# Varying an antibody Fv against trans-aconitate 2-methyltransferase

The target is bacterial trans-aconitate 2-methyltransferase: MPIGTFVRSLLGPWERPISDIYRNIFINQADLTHQIHKWVNPEIILELGCGEGALTELLASAYPSSHIIGIDITPRVGRMFQGNLDHVRFEQKSIQEFVAETPQSVDLVVISDVMHHVPWSMHEEFLTYAGKSLKPNGYIVLKDWRKNNSPIHYLCYLLDLYITGDKVKHKTTEQFRDMIYKLFGKQSIILESTVRPWKNNIVFLIKISS

The starting Fv, numbered sequentially along each chain: VH: QVQLQESGPGLVKPSETLSLTCTVSGFSLSRYGLHWVRQAPGKGLEWLGVIKSDGKTHYNTPFTSRLTISVDTSKNQFSLKLSSVTAADTAVYYCARSSQQAFDHWGQGTLVTVSS VL: EIVLTQSPDFQSVTPKEKVTITCRASQSVSDFLHWYQQKPDQSPKLLIKHATTLQSGIPSRFSGSGSGTDFTLTINSLEAEDAATYYCQQSRKYPYTFGQGTKLEIK

Co-folded model of the target and the binder:
């Protein structure tokens, strides 16, 4: 179903709130990119679950000297990317396929707004393979919507459902933290942060010691 | 259709400056790396340098003092200047673009001979 | 500077046989290794990018493998038109470098 047709046909009095949410998604991605840039200076960046390349454009602008690899299982991988094509590439593949071909090959893995679309039973495997793609002392940046009881969480959930058509299930901050500790150890989380404009987004900077 | 075409003098005197222009069509110069590569007669390929979309350049080590690569977006052209040439600079010169760090399109090449 | 050493320098091969050309890097290039074909008096043509990805329009008899320092170009069932010189090239680090080339002839 064309989401654009649904949005146009039904918006009417809701057009401004929906338009504001689209703009805030960009602000959210820009703030995430700005924070990452303060924390790490990687030579090779993997964006896991890059979709059509929106965040990839911001990463490419912030890291003009880095090699950037965007992967996703969607056939639409990187289709909307309008940045510099010289140091950015897109591949339609899973993280398991990437690791099978090039293990321990990148300095930073960025996972943004992906985990809530992945079944919970697959979360540990997904992150484990993200870790296997990293060089020793590499980093994972994990950013996603956290579950909480705030009205903003339920509004974003409903809009995500209507916009993407996906039923999603969000982890709480503690559930994310417990999973990360289980996979990478209690000292793996270097910092936690939130991303503007809504504080329902949690970011973890995770260091892989091996 | 992506095309690159080298142009410039085929003969250059020793100690003078070799100057070549690559005229491009079918793509935006601002989205790709723009490279010069040369090949001496009977020899392999030698990367000379790149100008990136942000205007920054990287040159191969032996050429850092002699090589200038520049771009003119209004003419869809980028250029090579190699100063103080010797007979060792006799080669076929290629321009190429890089996409995803690979040279996916090349010019036809132009032979430049350095001779008295 | 990353040195790429190809092997063999020259190979004469019967049509329809399998050909293997290797490229060794002096230090890891991850998968930033590309393969080119150059026929006499022609420009190089990209065959394989990022070690394994076949460039659009290249016949499926060509394949690439490897990661890190050791890479292989394979031609499965050589055709007469494949007589050419083959080069590997790394883009991991400036300056970009090429291997010395492998000349392939048909018996």
């Amino acid at each position: 179903m064309p989401i654009g047709t649904f949005v146009r046909s039904l918006l009417g009095p809701w057009e401004r709130p929906i338009s504001d949410i689209y703009r805030n998604i960009f602000i959210n991605q820009a703030d995430l990119t700005h924070q990452i840039h303060k924390w790490v200076n990687p030579e090779i960046i993997l964006e896991l679950g890059c979709g059509e390349g929106a965040l990839t454009e911001l990463l490419a602008s912030a890291y003009p000297s880095s090699h950037i690899i965007g992967i996703d299982i969607t056939p639409r991988v990187g289709r909307m990317f309008q940045g510099n094509l010289d140091h950015v590439r897109f591949e339609q593949k899973s993280i398991q396929e990437f690791v099978a071909e090039t293990p321990q090959s990148v300095d930073l893995v960025v996972i943004s707004d992906v985990m809530h679309h992945v079944p919970w039973s697959m979360h540990e495997e997904f992150l484990t393979y993200a870790g296997k793609s990293l060089k020793p002392n590499g980093y994972i940046v994990l950013k996603d919507w956290r579950k909480n009881n705030s009205p903003i969480h339920y509004l974003c959930y409903l809009l995500d459902l209507y916009i993407t058509g996906d039923k999603v299930k969000h982890k709480t901050t503690e559930q994310f933290r417990d999973m990360i500790y289980k996979l990478f150890g209690k000292q793996s989380i270097i910092l936690e942060s939130t991303v503007r404009p809504w504080k329902n987004n949690i970011v973890f900077l995770i260091k892989i010691s091996s | 259709q992506v095309q690159l075409q080298e142009s410039g003098p085929g003969l250059v005197k020793p100690s003078e400056t070799l100057s070549l222009t690559c005229t491009v069509s079918g793509f935006s110069l601002s989205r790709y790396g723009l490279h010069w590569v040369r090949q001496a007669p009977g020899k392999g390929l030698e990367w000379l340098g790149v100008i990136k979309s942000d205007g920054k350049t990287h040159y191969n080590t032996p050429f850092t003092s002699r090589l200038t690569i520049s771009v003119d977006t209004s003419k869809n052209q980028f250029s090579l200047k190699l100063s103080s040439v010797t007979a060792a600079d006799t080669a076929v010169y290629y321009c190429a673009r890089s996409s995803q760090q690979a040279f996916d399109h090349w010019g036809q090449g132009t032979l430049v001979t350095v001779s008295s | 500077e990353i040195v790429l050493t190809q092997s063999p320098d020259f190979q004469s091969v019967t049509p329809k046989e399998k050909v293997t050309i290797t490229c060794r890097a002096s230090q890891s290039v991850s998968d930033f290794l590309h393969w080119y074909q150059q026929k006499p008096d022609q420009s190089p043509k990209l065959l394989i990018k990022h070690a394994t990805t076949l460039q659009s329009g290249i016949p499926s008899r060509f394949s690439g493998s490897g990661s890190g320092t050791d890479f292989t170009l394979t031609i499965n069932s050589l055709e007469a038109e494949d007589a050419a010189t083959y080069y590997c090239q790394q883009s991991r680090k400036y300056p970009y470098t090429f291997g010395q080339g492998t000349k392939l002839e048909i018996k």

All structures and outcomes here are computed predictions, untested by experiment.

## Trial 1. VL Phe32 to Thr

With VL Phe32 swapped to Thr in CDR-L1, predicted binding suffers greatly. In the starting design, our first baseline, the ring rests against target Ile44 and His67. The variant gives no reliable model of the complex, plausibly because threonine is too small to cover that surface. The baseline stays.

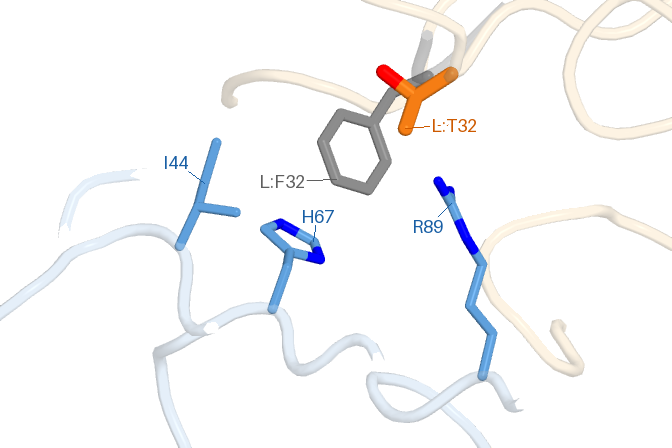
VL Phe32 to Thr beside target Ile44, His67 and Arg89, with the old side chain gray, the new one orange and target residues blue. Only one of the repeated predictions is pictured each time, with dashes for its possible hydrogen bonds; only those that persist from model to model count as bonds in the text.

## Trial 2. VL Asp31 to Gln and VL Phe32 to Tyr

Swapping VL Asp31 to Gln and VL Phe32 to Tyr sharply weakens predicted binding. The aspartate forms a salt bridge with target Arg89 and touches Thr102, though it lies near the like-charged Glu91. Glutamine removes the charge, while tyrosine adds a hydroxyl to the neighboring ring. The variant cannot be placed with confidence, so neither swap can be singled out, and both are dropped.

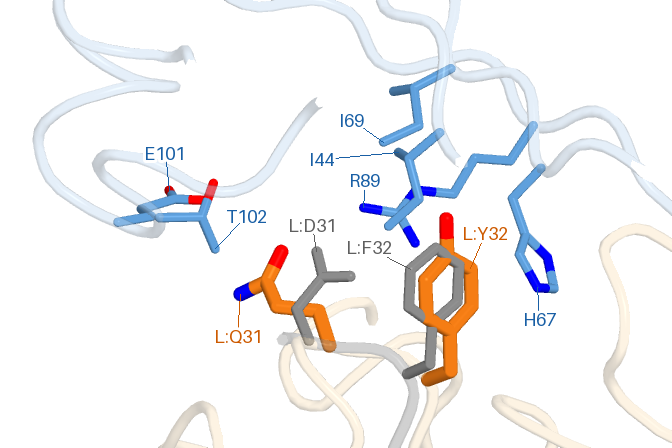
VL Asp31 to Gln and VL Phe32 to Tyr, with target Ile44, His67, Arg89 and Thr102.

## Trial 3. VH Gln100 to Leu and VL Asp31 to Phe

The prediction for VH Gln100 to Leu with VL Asp31 to Phe is severely impaired binding. The glutamine, in CDR-H3, lies against target Arg89 and shares a backbone hydrogen bond with Leu85. Both swaps thus replace polar neighbors of that arginine with hydrophobic ones, a possible cause that cannot be checked without a dependable structure. The baseline stands.

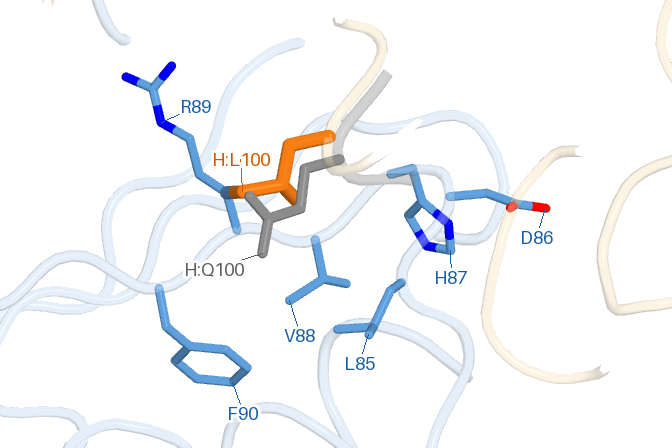
VH Gln100 to Leu beside target residues Leu85 through Phe90.

## Trial 4. VH Arg31 to Trp and VL Arg92 to Gln

Once VH Arg31 to Trp and VL Arg92 to Gln are in place, the Fv is expected to bind far more loosely. VH Arg31, in CDR-H1, hydrogen bonds to the target backbone at Phe81 and Gly83 and lies along Gln82 and Leu85. VL Arg92, in CDR-L3, forms a salt bridge with target Glu43. Tryptophan offers fewer hydrogen bond donors and glutamine no charge, but where they would sit is unresolved. Neither is kept.

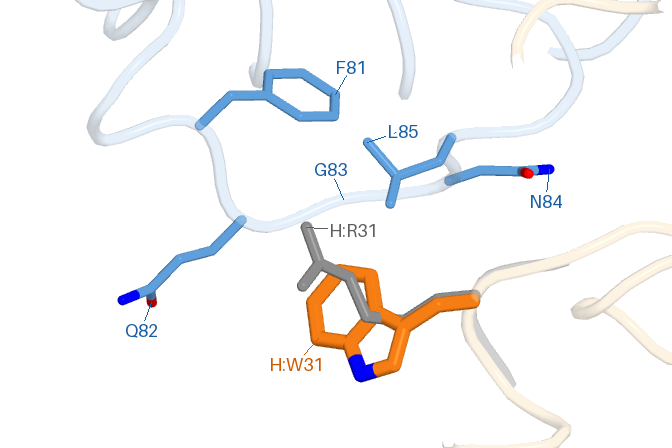
VH Arg31 to Trp beside target residues Phe81 through Leu85.

## Trial 5. VH Lys52 to Arg and VL Arg92 to Leu

With VH Lys52 to Arg and VL Arg92 to Leu, predicted binding improves greatly. In CDR-H2, arginine keeps lysine's hydrogen bond to the backbone of target Pro64. VL Leu92 packs against target Glu43 and Ile44 and retains the backbone bond to His67, without the old positive charge near Lys135. VL Lys93 takes over the salt bridge to target Glu43, and VL Ser30 gains a bond to the backbone of target Ser105.

Relief of charge repulsion may contribute, although the swaps are not tested apart. The pair becomes the baseline.

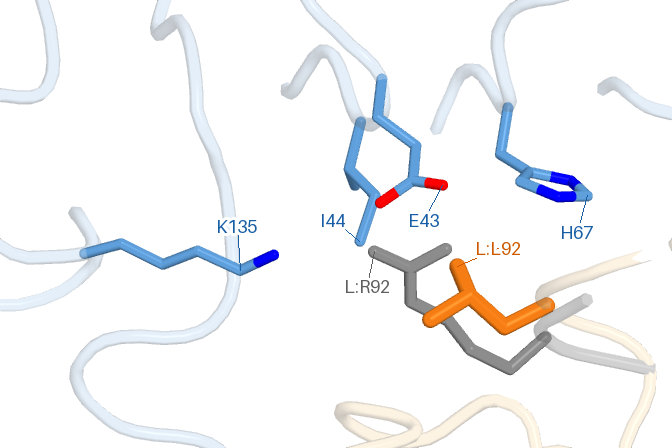
VL Arg92 to Leu among target Glu43, Ile44, His67 and Lys135.

## Trial 6. VL Thr53 to Val and VL Leu92 to Tyr

Swapping VL Thr53 to Val and VL Leu92 to Tyr greatly weakens modelled binding. VL position 53, in CDR-L2, has no lasting target contact with either residue. The tyrosine hydrogen bonds to target Glu43 and meets Ile44 and His67, but VL Ser30 loses its bond to target Ser105. The bulky ring may shift the fit, though these contacts hardly explain so large a loss. The baseline is retained.

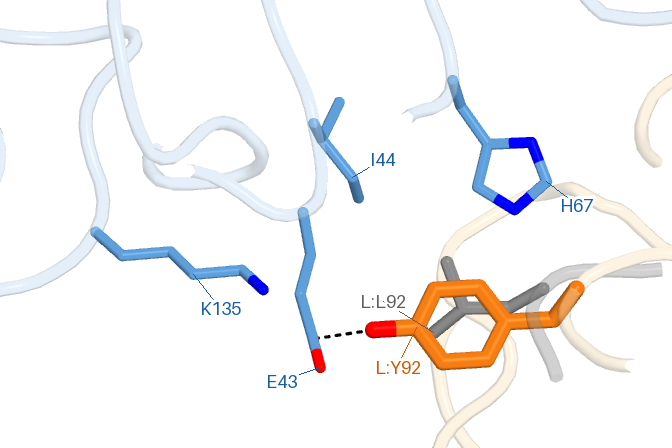
VL Leu92 to Tyr among target Glu43, Ile44, His67 and Lys135.

## Trial 7. VL His50 to Phe and VL Thr53 to Asn

The prediction for VL His50 to Phe with VL Thr53 to Asn, both in CDR-L2, is impaired binding. Histidine both packs against and hydrogen bonds to target Arg89, whereas phenylalanine can only pack. The asparagine gains a bond to target Glu91, but VH Gln101 loses bonds to the target backbone at Asp86 and His87. The losses appear to outweigh the gain, and the pair is dropped.

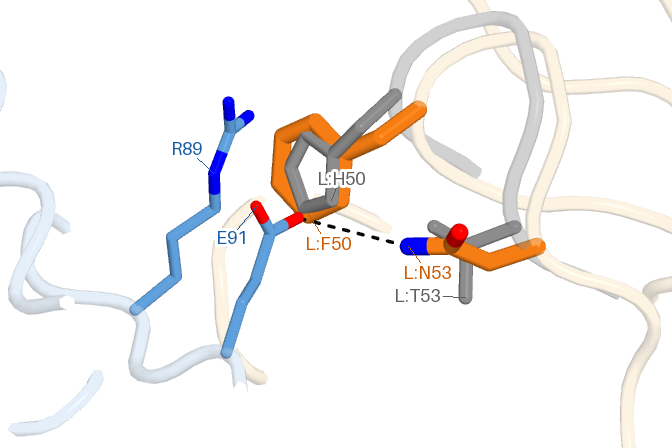
VL His50 to Phe and VL Thr53 to Asn, with target Arg89 and Glu91.

## Trial 8. VH Ser98 to Asp and VL Phe32 to Arg

Once VH Ser98 to Asp and VL Phe32 to Arg are made, the Fv is predicted to bind much more loosely. The serine, in CDR-H3, hydrogen bonds to target Asp86, which an aspartate could repel. The other swap trades a packing ring for a positive charge in the vicinity of target Arg89. No trustworthy complex emerges to confirm either explanation, and the baseline holds.

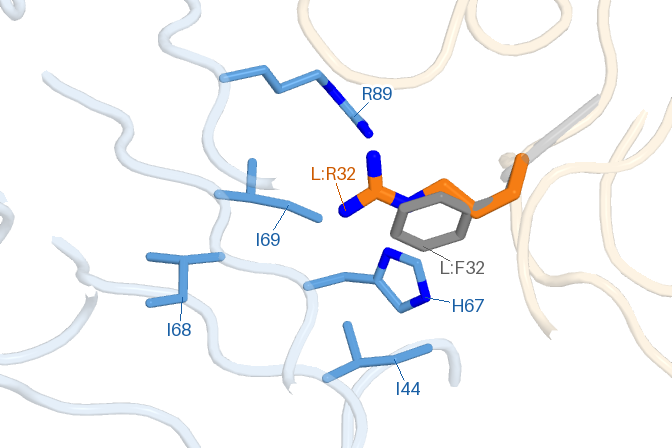
VL Phe32 to Arg near target Ile44, His67, Ile69 and Arg89.

## Trial 9. VH Ser98 to Leu and VL Ser30 to Thr

With VH Ser98 to Leu and VL Ser30 to Thr, computed binding improves. Each gives up a hydrogen bond: leucine only grazes target Asp86, and threonine, in CDR-L1, now packs against target Ser105. Elsewhere, the VH Gly33 backbone and VH Arg52 engage target Asp86, and VH Gln101 meets target Val88. CDR-H3 loses backbone bonds to target Leu85 and Asp86, and VL Leu92 leaves target Glu43. The gain may reflect this broader resettling. Both swaps enter the baseline.

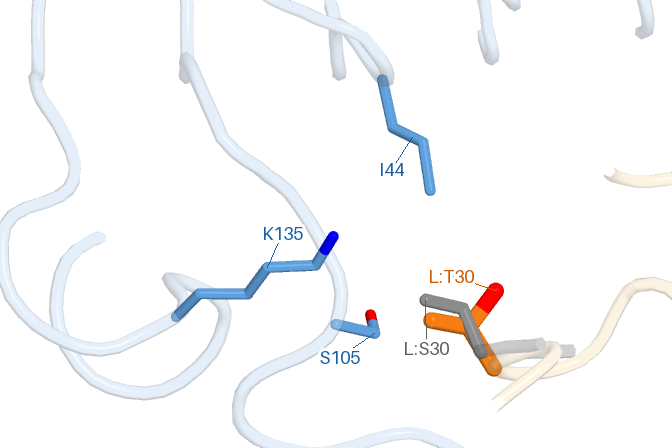
VL Ser30 to Thr near target Ile44, Ser105 and Lys135.

## Trial 10. VL Asp31 to Thr and VL Thr52 to Lys

Swapping VL Asp31 to Thr and VL Thr52 to Lys weakens predicted binding. VL Thr31 still touches target Thr102, but offers Arg89 only a hydrogen bond in place of the salt bridge. In CDR-L2, lysine bonds to the backbone of target Glu101, a residue its predecessor merely brushes. That seemingly fails to repay the lost charge pairing, and neither swap is kept.

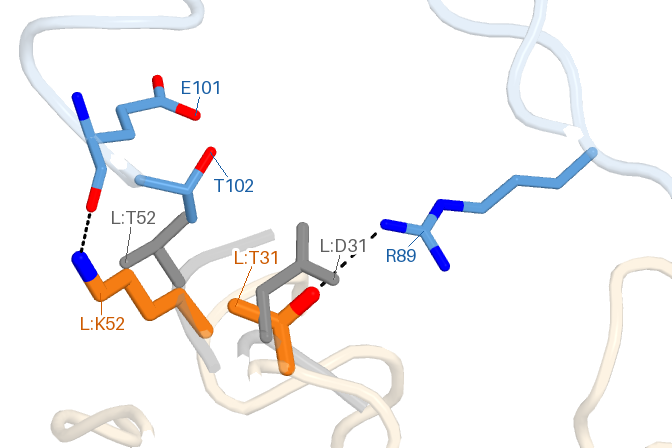
VL Asp31 to Thr and VL Thr52 to Lys, with target Arg89, Glu101 and Thr102.

## Trial 11. VH Ala102 to Val

The prediction for VH Ala102 to Val is improved binding. Neither side chain makes sustained contact with the target. Nearby, however, VH Gln100 regains its backbone bond with target Leu85 and VH Gln101 bonds to the backbone of target Ile68, while VH Arg52 comes away from target Asp86. Branched valine may steady CDR-H3 in a shape that suits the surface. The swap joins the baseline.

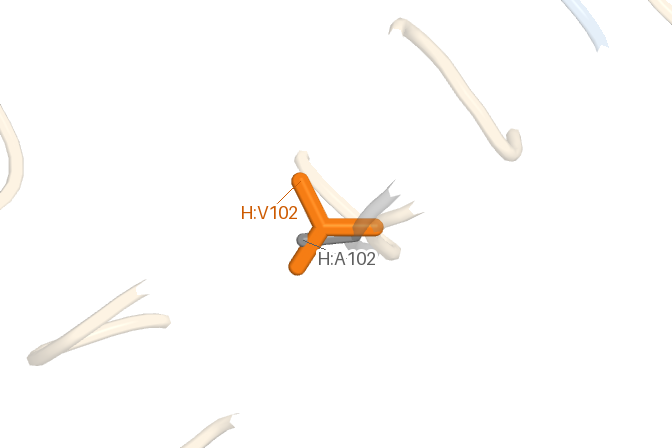
VH Ala102 to Val, with no target residue near enough to show.

## Trial 12. VH Arg52 to Glu and VH Gln101 to Leu

Once VH Arg52 to Glu and VH Gln101 to Leu are introduced, the Fv is expected to bind more loosely. Glutamate exchanges the bond to target Pro64 for one to His87, bringing negative charge close to Asp86. Leucine packs against target His67, His87 and Val88 but cannot reproduce glutamine's hydrogen bonds to Arg89 and the backbone of Ile68 and His87. VH Gln100 also loses its bond to target Leu85. Either swap could be responsible, and the baseline stays.

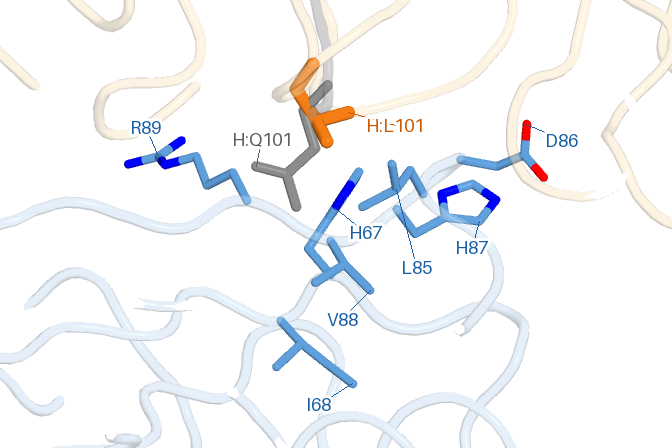
VH Gln101 to Leu among target His67, Ile68, His87, Val88 and Arg89.

## Trial 13. VH Ser53 to Asn

With VH Ser53 to Asn in CDR-H2, predicted binding is essentially unaffected. Serine hydrogen bonds to target Asn84 and Asp86, whereas asparagine engages only Asn84. Target Asp86 also loses its bond from VH Gly33 but gains a salt bridge with VH Arg52, which may compensate. The baseline keeps serine.

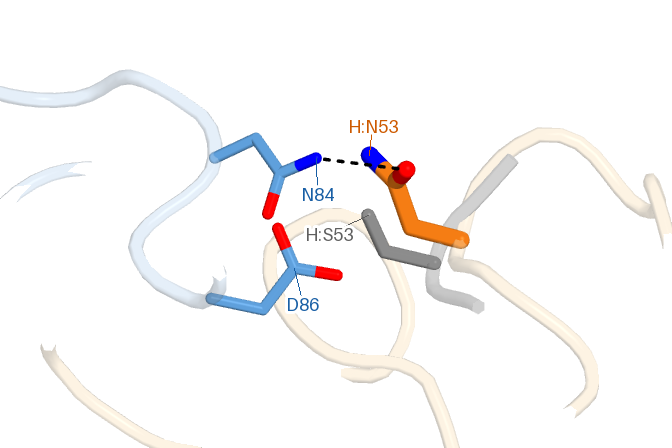
VH Ser53 to Asn beside target Asn84 and Asp86.

## Trial 14. VH Arg31 to Ser and VH Arg52 to His

Swapping VH Arg31 to Ser and VH Arg52 to His weakens modelled binding. Serine preserves the backbone bond with target Leu85 but loses arginine's bonds to Phe81 and Gly83 and its packing along Gln82 and Leu85. Histidine bonds to target Asp86 instead of Pro64. Reduced coverage of the target loop is a plausible cause, though it is not isolated. Both arginines remain.

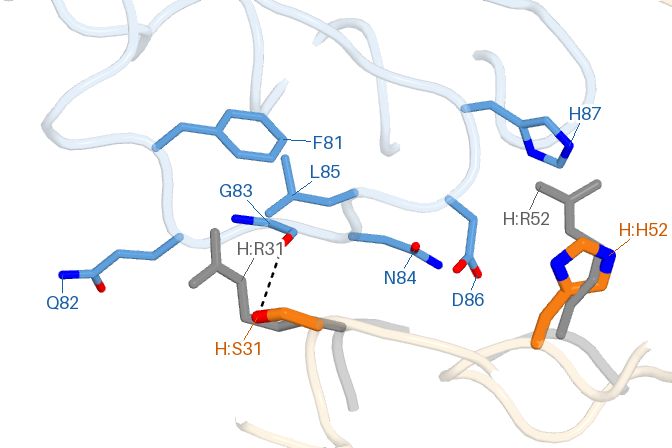
VH Arg31 to Ser and VH Arg52 to His, with target residues Phe81 through His87.

## Trial 15. VH Arg31 to Tyr and VH Gly33 to Thr

The prediction for VH Arg31 to Tyr with VH Gly33 to Thr is roughly unaltered binding. Tyrosine keeps the contact with target Gln82 and the backbone bond with Leu85, but not the bonds to Phe81 and Gly83. Target Asp86 gains packing and a hydrogen bond from threonine and a salt bridge with VH Arg52, while VH Ser53 loses its bonds to the target. These changes seem to cancel, and the baseline stands.

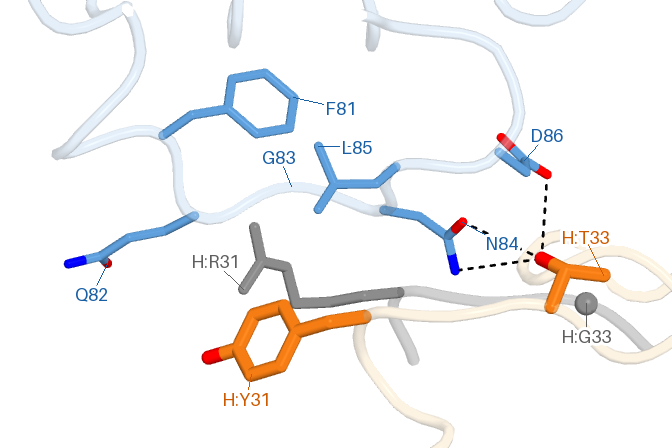
VH Arg31 to Tyr and VH Gly33 to Thr, with target residues Phe81 through Asp86.

## Trial 16. VH Tyr32 to Phe

Once VH Tyr32 is swapped to Phe in CDR-H1, the Fv is predicted to bind about as before. Either ring rests against target Leu85, suggesting that the hydroxyl contributes little. Tyrosine stays.

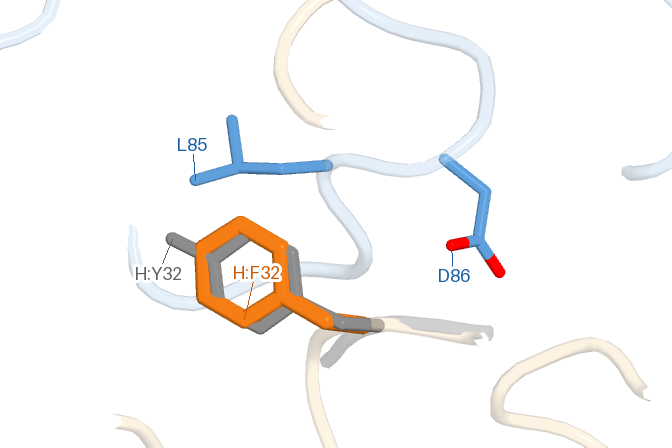
VH Tyr32 to Phe beside target Leu85 and Asp86.

## Trial 17. VH Gln100 to Asp and VL Lys93 to Ser

With VH Gln100 to Asp and VL Lys93 to Ser, predicted binding suffers. Glutamine packs against target Arg89 and bonds to the backbone at Leu85 and Phe90. The shorter aspartate only skims that strand, despite a charge complementary to the arginine. Serine forfeits the salt bridge with target Glu43. Lost reach may matter at both sites, and neither swap is kept.

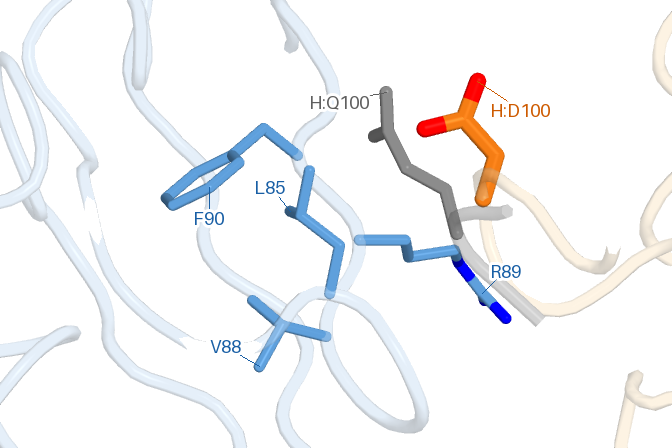
VH Gln100 to Asp near target Leu85, Val88, Arg89 and Phe90.

## The resulting design

The best design overall is the baseline from trial 11, predicted to bind far better than the start, with a confidently modelled interface. It carries Lys52 to Arg, Ser98 to Leu and Ala102 to Val in VH, and Ser30 to Thr and Arg92 to Leu in VL.

Its sequence: VH: QVQLQESGPGLVKPSETLSLTCTVSGFSLSRYGLHWVRQAPGKGLEWLGVIRSDGKTHYNTPFTSRLTISVDTSKNQFSLKLSSVTAADTAVYYCARLSQQVFDHWGQGTLVTVSS VL: EIVLTQSPDFQSVTPKEKVTITCRASQSVTDFLHWYQQKPDQSPKLLIKHATTLQSGIPSRFSGSGSGTDFTLTINSLEAEDAATYYCQQSLKYPYTFGQGTKLEIK

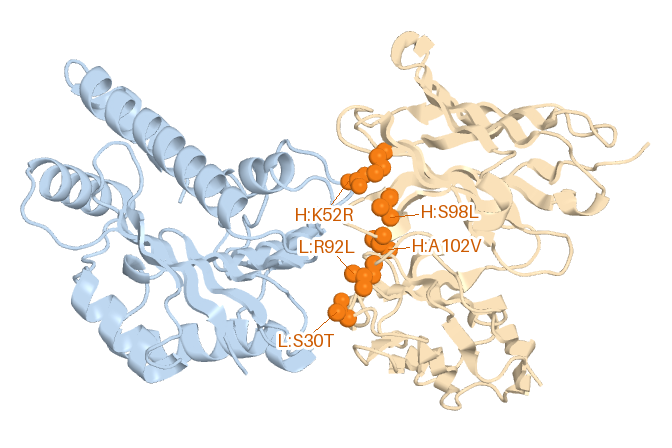
The whole final complex, with the target pale blue, the binder pale orange and side chains that differ from the start as orange spheres.

## What this target wants from a binder

Along the target loop from Phe81 to His87 and the strand that follows, the predictions favor side chains long enough to pack and to hydrogen bond with exposed backbone: VH Arg31, Gln100 and Gln101. Tyrosine is tolerated at VH 31 when paired with VH Thr33. Either Tyr or Phe suits VH 32, and Ser or Asn suits VH 53. Valine at VH 102, the only gain traced to a single swap, appears to help indirectly.

In VL, the predictions favor acidic Asp31 and hydrogen-bonding His50, both facing target Arg89. They also favor hydrophobic VL Phe32 and Leu92 over target Ile44, His67 and Ile69, with basic VL Lys93 opposite target Glu43.

They disfavor shrinking VL Phe32 and, less certainly because those swaps come in pairs, stripping polar partners from target Arg89 or placing like charges beside target Asp86 or Lys135.